# Reviewing an antibody Fv against Endonuclease V

An arginine on a helix of Endonuclease V stood out in the modelled binding site, where aspartates from the starting antibody Fv paired with its charge and aromatic rings lay against it. The site also took in neighbouring helical surface and a loop whose backbone hydrogen-bonded to that of CDR-H3.

Target sequence: MNIFHFDTNPAKSAQYHCDKHVVKMCVEYCQILSTVSRLNGCDQEILYKATHKNHPCVVWAMQSRQNYEFLLDLVIELFGEYTYRYGKVHASSRVIPALIDNISKIPLGANKLTPFVAVMPGRILHTNVINEYRSLYKNEKAHMAKWTGRGIPFFMK

Starting Fv: VH: EVQLVESGGGLVQPGGSLRLSCAASGFSISNSYIHWVRQAPGKGLEWVASIDLDISTTSYADSVKGRFTISADTSKNTAYLQMNSLRAEDTAVYYCARDPFTYDDDGTLTITPFAYWGQGTLVTVSS VL: DIQMTQSPSSLSASVGDRVTITCRASQSIYFFLAWYQQKPGKAPKLLIYSSNLLASGVPSRFSGSRSGTDFTLTISSLQPEDFATYYCQQQLFPPYTFGQGTKVEIK

Predicted complex (target, then binder):
């Protein structure tokens, strides 16, 4: 489970997700947001079941309303990427109305966007997270990653 | 062939009731969103109600809440709109519409919102 | 509720003209916008969904675009069968409101 923070702008970050991650992370980001919603008393049937409550990505999303909103913006942009690259609408987008309705139920918490988290094998990082995920792609995904209908991200060169 | 056919419209007095039917053929409604959209004579389109038949969740426009009930009978492959306490402003052609779900090549479930429409059925609420 | 404001409410055009219809959302709806064509006595027909995707069987002369909360339907070269009323609809969350419609008439 990861939140692939490739940029501070959610639209840019979504565009940098490779094809396989566009498909996979549409579901996983909705699962994180659904877990945060359910931990705050939301119970809409469309929400995914709460899972991985202690995972660093869920913990990060719980830290503030702004973190929840950031991830929500990111997943909405990622659904847009799925549509752009595949010419279809991902059915997990049905969860979005409930997630938007739930914003007011998410505590303000730290009342700001808090530092991102990177989850790597054997370590958890709270600094330099964008560069860590960009490096992961460059060093470990370059031979398999594709961006249908887009140029390769600048950090892959 | 995929079809939606509405029926049950007609002339009704204010305060009366009607039940509209949306009969589906060529697909199962059990994996669909079904919507009702109405159009008053000479006017634009107005969304009325929706049902997600996967999780049995419904939503309604404020103008019809408490008076209209959307439902479905999957064994008859038919959706319904029960309309109670009808008013003159409910006079319209009523369409049903469907969001089909399909699987992509990679096994991802996809949706096309409001992709199929029936021909409509006229409801007239008049003294 | 999200209001959808279409303009113009009507226009006159000749076959071969480029036609542009706009729709403004009262708040962000991201890309969750559809366009429909409706002819007299007929049900609406889906033209565009997700702001810029052509529905199956829709001619390539139709296109959609988005700039923020402003959405545009373009017909690059109007054909005789395109004289109809066009509606936008937001599809982000209920109520799934429609614009008031744009009637495209023959000049």
């Amino acid at each position: 489970m990861n939140i692939f923070h490739f940029d501070t702008n959610p639209a840019k970050s979504a565009q940098y997700h490779c094809d396989k991650h566009v498909v996979k992370m549409c579901v996983e980001y909705c699962q994180i947001l659904s877990t945060v919603s359910r931990l705050n008393g939301c119970d809409q049937e469309i929400l995914y079941k709460a899972t991985h409550k202690n995972h660093p990505c869920v913990v990060w999303a719980m830290q503030s309303r702004q973190n929840y909103e950031f991830l929500l913006d990111l997943v909405i942009e990622l659904f847009g990427e799925y549509t752009y690259r595949y010419g279809k609408v991902h059915a997990s987008s049905r969860v979005i109305p409930a997630l938007i309705d739930n914003i007011s139920k998410i505590p303000l918490g730290a009342n700001k966007l808090t530092p991102f988290v990177a989850v790597m094998p054997g370590r958890i990082l709270h600094t330099n997270v964008i560069n860590e995920y960009r490096s992961l792609y460059k060093n470990e995904k370059a031979h398999m990653a594709k961006w249908t209908g887009r140029g390769i991200p600048f950090f892959m060169k | 062939e995929v079809q939606l056919v509405e029926s049950g419209g007609g002339l009704v007095q204010p305060g009366g009731s009607l039940r509209l039917s949306c009969a589906a053929s060529g697909f199962s409604i059990s994996n669909s969103y079904i919507h009702w959209v109405r159009q008053a004579p000479g006017k634009g389109l107005e969304w009325v109600a929706s049902i997600d038949l996967d999780i049995s969740t419904t939503s309604y426009a404020d103008s019809v809440k408490g008076r209209f009930t959307i439902s479905a009978d999957t064994s008859k492959n038919t959706a319904y709109l029960q309309m109670n306490s009808l008013r003159a402003e409910d006079t319209a052609v009523y369409y049903c519409a469907r969001d089909p779900f399909t699987y992509d090549d990679d096994g991802t479930l996809t949706i096309t919102p409001f992709a199929y429409w029936g021909q409509g059925t006229l409801v007239t609420v008049s003294s | 509720d999200i209001q959808m404001t279409q303009s113009p409410s009507s226009l006159s055009a000749s076959v071969g003209d480029r036609v542009t219809i706009t729709c403004r959302a009262s708040q962000s709806i991201y890309f969750f916008l559809a366009w429909y064509q409706q002819k007299p006595g007929k049900a609406p027909k889906l033209l565009i969904y997700s702001s810029n995707l052509l529905a199956s069987g829709v001619p390539s002369r139709f296109s959609g675009s988005r700039s923020g909360t402003d959405f545009t339907l373009t017909i690059s070269s109007l054909q005789p069968e395109d004289f109809a009323t066009y509606y936008c609809q937001q599809q982000l969350f209920p109520p799934y409101t429609f614009g008031q419609g744009t009637k495209v008439e023959i000049k």

Numbering runs sequentially along each chain and follows no antibody scheme. Binder residues carry VH or VL, while target residues, such as that arginine, R94, have no chain label. All structures and effects on binding came from a computer model, not from measurement.

## 1. VH P100Y

The proline at VH 100 in CDR-H3, which had no stable contact with the target, was changed to tyrosine. This was predicted to be strongly beneficial, and the design became the parent sequence.

The tyrosine made no stable contact either. Elsewhere, VL L53 came to rest against K88, and VL Y30 lost its hydrogen bond to D73. Removing proline's backbone constraint may have let CDR-H3 settle differently, but the contacts did not explain so large a gain.

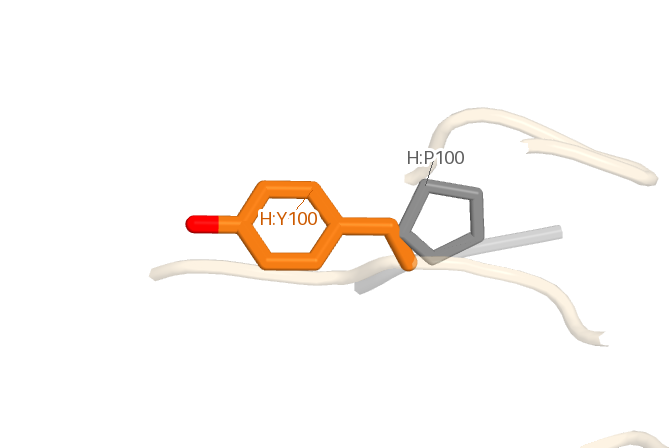
VH P100Y, with the old side chain in gray and the new one in orange; target residues, blue in other close-ups, are too distant to be drawn. Dashes in these pictures mark polar contacts in a single prediction; some don't hold up in repeat predictions, and the text doesn't count them.

## 2. VH T110I

Isoleucine replaced a CDR-H3 threonine that lay against Y82, K88 and V89. The predicted effect was neutral, so the parent sequence was kept.

Isoleucine touched the same residues. Both side chains branch at the beta carbon, which suggested that shape mattered more here than the threonine hydroxyl.

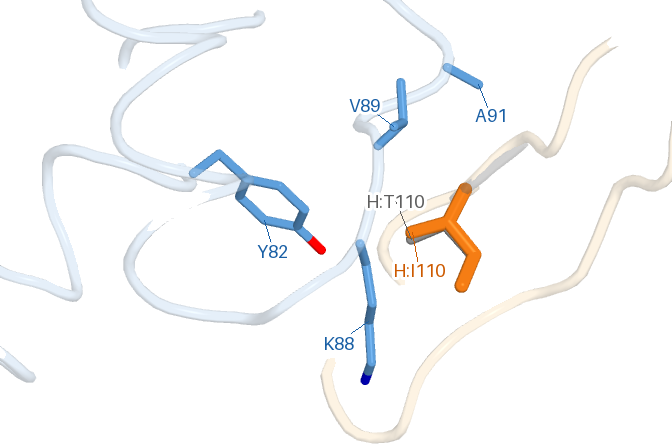
VH T110I beside target Y82, K88, V89 and A91.

## 3. VL N52S

In CDR-L2, an asparagine that only grazed T83 was shortened to serine. The predicted effect was positive, and the change joined VH P100Y in the parent sequence.

Serine had no persistent contact with the target. A smaller side chain may have avoided the cost of partly burying an amide, though no new interaction accounted for the gain.

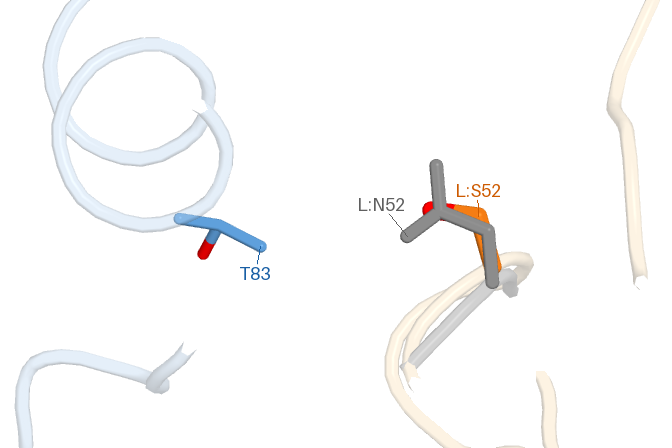
VL N52S near target T83.

## 4. VH T110I

The threonine-to-isoleucine change was repeated on the updated parent sequence, where VH T110 still met Y82, K88 and V89. It was again predicted to be neutral and was not adopted.

Isoleucine kept those neighbours, so added hydrophobicity seemed to offer little in either background.

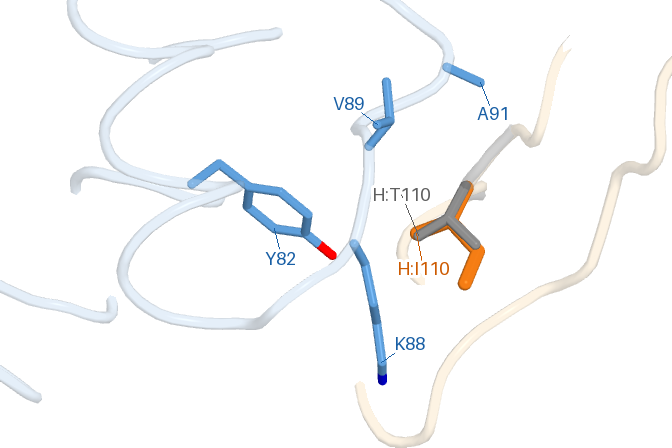
VH T110I with target Y82, K88, V89 and A91.

## 5. VL P94E

A CDR-L3 proline with no lasting target contact became glutamate. The change was predicted to be beneficial and was carried forward.

The glutamate found no steady partner on the target, but VH T57 now touched E45 and VL F32 touched S93. The benefit was probably indirect, perhaps a small adjustment in how the Fv sat. This design could not separate the loss of proline from the gain of a charge.

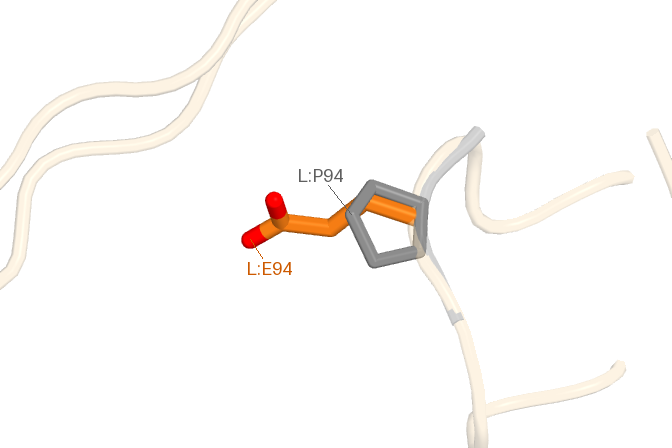
VL P94E, with no target residue near enough to be drawn.

## 6. VH F101Y

VH F101 in CDR-H3 rested against A91 and R94, and the change to tyrosine added a hydroxyl to its ring. With a neutral predicted effect, the design did not replace the parent sequence.

Tyrosine preserved the packing and added a hydrogen bond to R94. That bond may only have repaid the cost of taking the polar groups away from water.

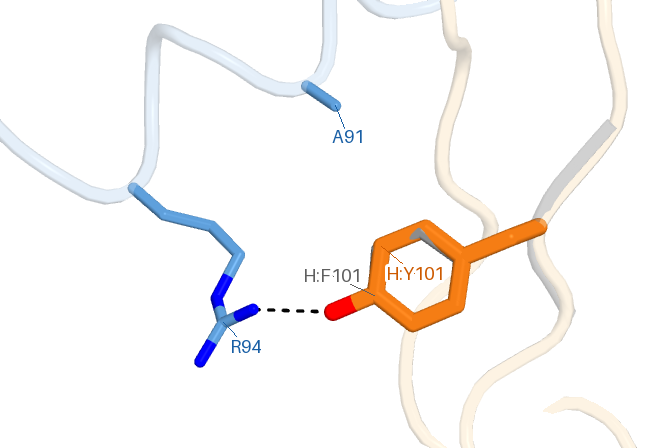
VH F101Y beside target A91 and R94.

## 7. VL L92K

Lysine was placed at VL 92 in CDR-L3, where leucine had leaned on P97. The predicted effect was strongly negative, and leucine was retained.

The complex could no longer be modelled with confidence, so no contacts could be assigned to the lysine. A plausible cause was the placement of a charge beside the nonpolar surface of I96, P97 and I100.

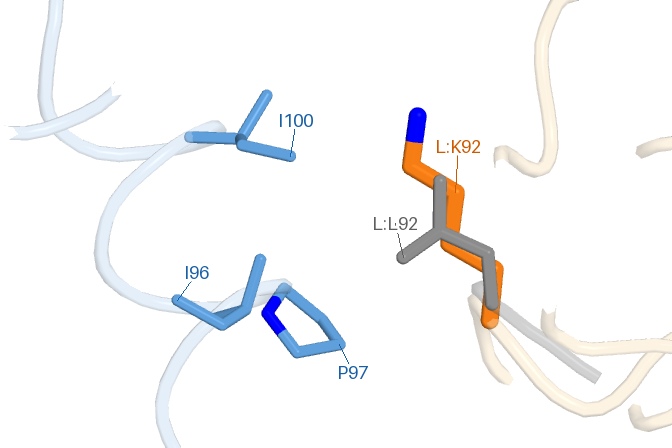
VL L92K with target I96, P97 and I100.

## 8. VL Y49R

The framework tyrosine VL Y49, which lay against V89, was exchanged for arginine. This was predicted to be strongly deleterious and was dropped.

Arginine only brushed G87, K88 and V89. Its flexible, charged side chain probably covered the valine less well than a flat ring, and the nearby positive charge of K88 may have added to the penalty.

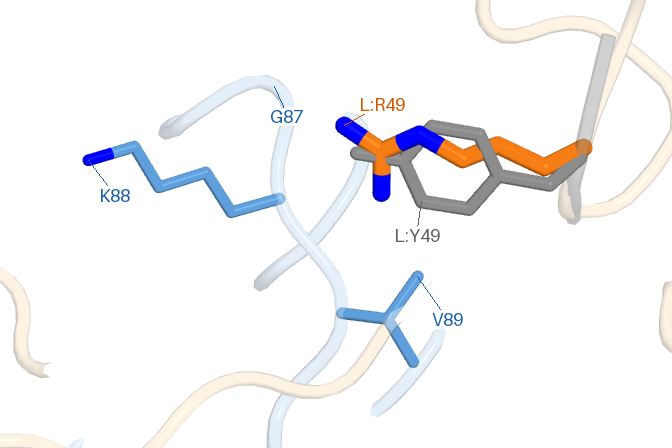
VL Y49R near target G87, K88 and V89.

## 9. VL F93R

Arginine replaced the CDR-L3 phenylalanine that covered P97 and I100. A large negative effect was predicted, leaving the parent sequence unchanged.

The arginine formed a salt bridge with D101, but the ring's packing was gone, and VL L92 also lost contact with P97. The ion pair apparently could not make up for the lost hydrophobic contact.

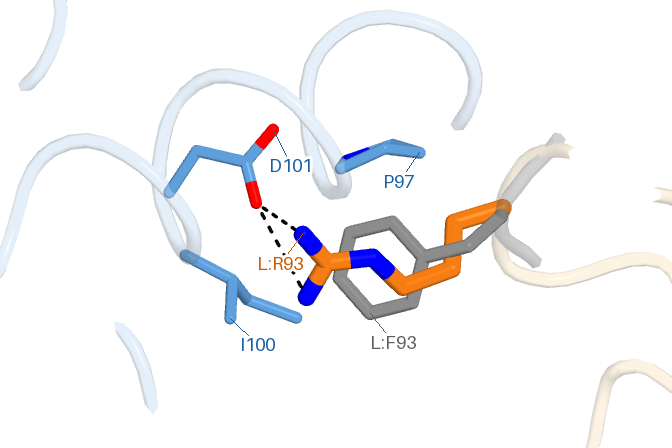
VL F93R with target P97, I100 and D101.

## 10. VL F32N

In CDR-L1, the phenylalanine touching S93 and I96 became asparagine. The change was predicted to be deleterious and was not kept.

Asparagine made no stable target contact. It was likely too short and too polar to stand in for a ring against I96.

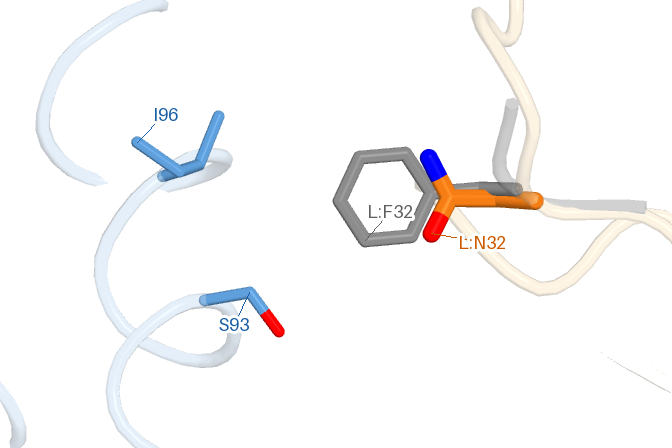
VL F32N near target S93 and I96.

## 11. VH T110W

Tryptophan was tried in place of VH T110, the CDR-H3 threonine set against Y82, K88 and V89. The predicted effect was negative, so threonine stayed.

Tryptophan hydrogen-bonded to Y82 and packed against Y82 and K88, but no longer against V89. Meanwhile VH D104 lost its hydrogen bond to Y82, along with its packing and salt bridge with K88. Since isoleucine had been tolerated, the likely problem was bulk, with the indole displacing a useful neighbour.

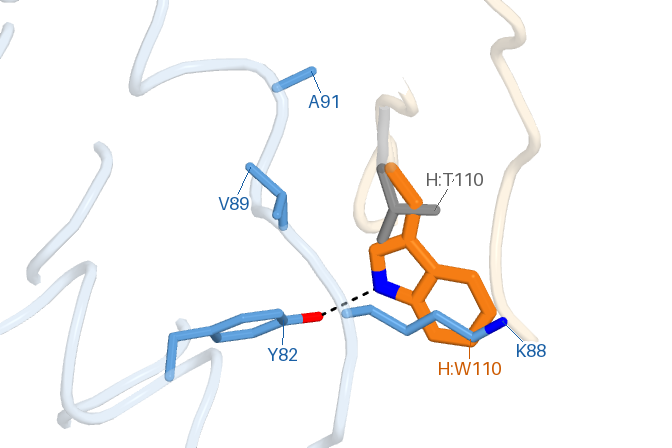
VH T110W beside target Y82, K88, V89 and A91.

## 12. VL F32S

Serine took the place of VL F32, whose ring met S93 and I96. This design was predicted to be deleterious relative to the parent sequence and was set aside.

Serine did not engage the target steadily, and the adjacent VL F31 lost its contact with F79. As with asparagine, a small polar residue seemed unable to reach the surface that the ring had covered.

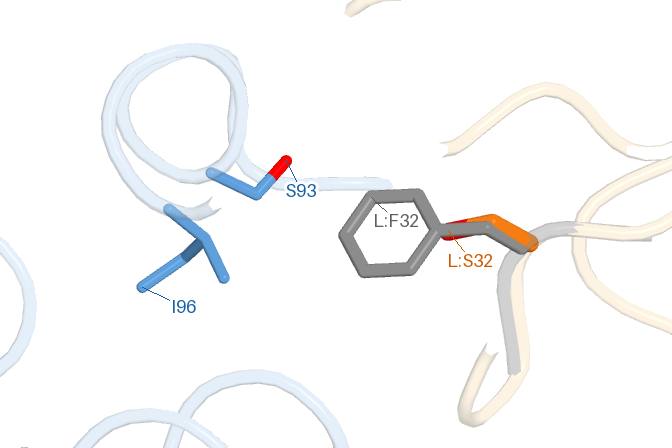
VL F32S with target S93 and I96.

## 13. VL F93H

The phenylalanine at VL 93, lying over P97 and I100, was changed to histidine. The predicted effect was strongly negative, and the parent sequence stood.

Histidine still touched P97 and hydrogen-bonded to D101, but it did not pack against I100. VL L92 came away from P97 and VH D106 from V23, while VL Y30 regained its hydrogen bond to D73. Together with the arginine variant, this suggested that the position needed a nonpolar side chain on I100 more than a polar partner for D101.

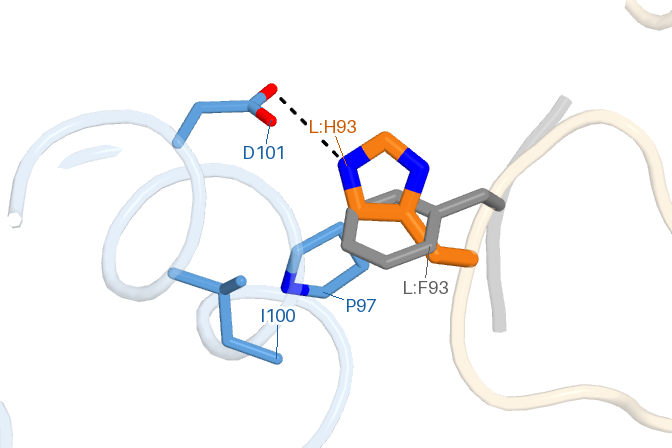
VL F93H beside target P97, I100 and D101.

## 14. VL L92F

VL L92, in contact with P97, was enlarged to phenylalanine. The change was predicted to be strongly deleterious and was not carried forward.

The new ring reached both P97 and I100, but VL F93 lost I100 and touched D101 instead. The adjacent rings may have competed for the same patch. Given the lysine result, VL 92 appeared to need moderate size as well as hydrophobicity.

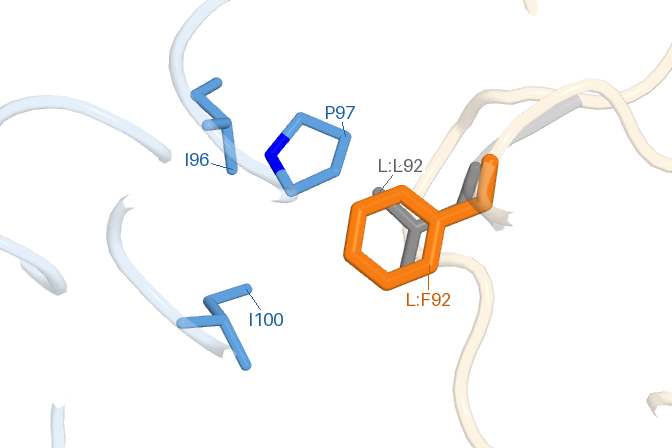
VL L92F with target I96, P97 and I100.

## 15. VL S50G

Glycine replaced a CDR-L2 serine that made only glancing contact with T83 and V89. The effect was predicted to be neutral, and serine remained in the parent sequence.

Glycine skimmed the same residues, implying that the serine side chain had contributed little.

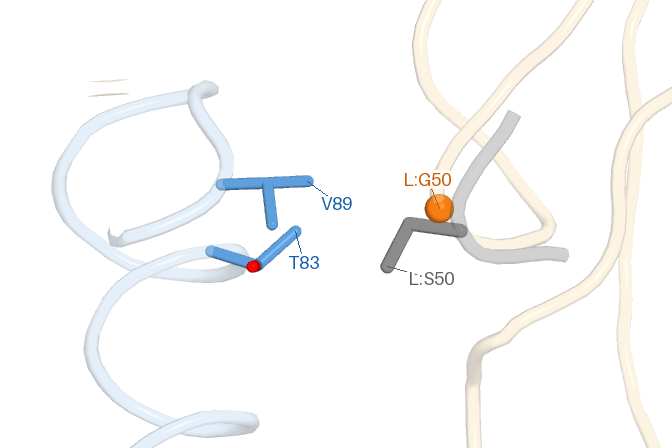
VL S50G near target T83 and V89.

## The resulting Fv and the target's preferences

Design 5 was the best overall, combining VH P100Y with VL N52S/P94E. Its predicted improvement over the starting Fv was large, and its interface was modelled with confidence.

Final Fv: VH: EVQLVESGGGLVQPGGSLRLSCAASGFSISNSYIHWVRQAPGKGLEWVASIDLDISTTSYADSVKGRFTISADTSKNTAYLQMNSLRAEDTAVYYCARDYFTYDDDGTLTITPFAYWGQGTLVTVSS VL: DIQMTQSPSSLSASVGDRVTITCRASQSIYFFLAWYQQKPGKAPKLLIYSSSLLASGVPSRFSGSRSGTDFTLTISSLQPEDFATYYCQQQLFEPYTFGQGTKVEIK

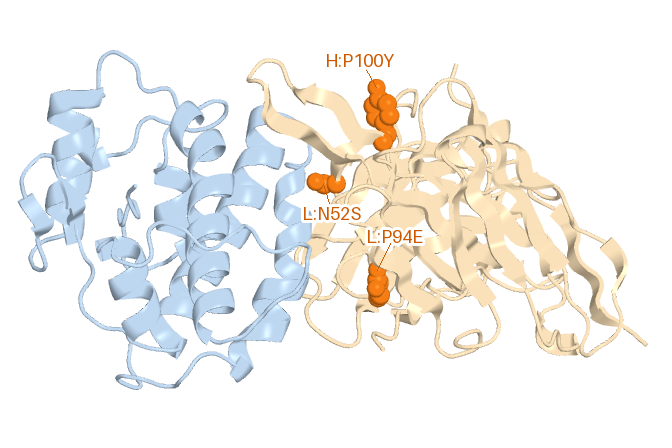
The whole final complex, with the target in pale blue, the binder in pale orange and the side chains of VH P100Y and VL N52S/P94E as orange spheres.

The predictions favored tyrosine at VH 100, serine at VL 52 and glutamate at VL 94, although none made steady target contact. In the modelled complex, VH L109 and VH I111 bonded through their backbones to A91 and V89, VH D52 paired with R94, and VH D104 engaged Y82 and K88. Those binder residues were never varied, so their importance rested mainly on the structure.

On the helical patch of I96, P97 and I100, the predictions favored well-fitted nonpolar side chains: phenylalanine at VL 32 and VL 93, and leucine at VL 92. They also favored tyrosine at VL 49 against V89 and a compact, branched residue at VH 110. Either phenylalanine or tyrosine served at VH 101, and either serine or glycine at VL 50. They disfavored extra bulk at VL 92 or VH 110, arginine at VL 49, and polar or charged replacements on the hydrophobic patch, even those that gained a hydrogen bond or salt bridge to D101.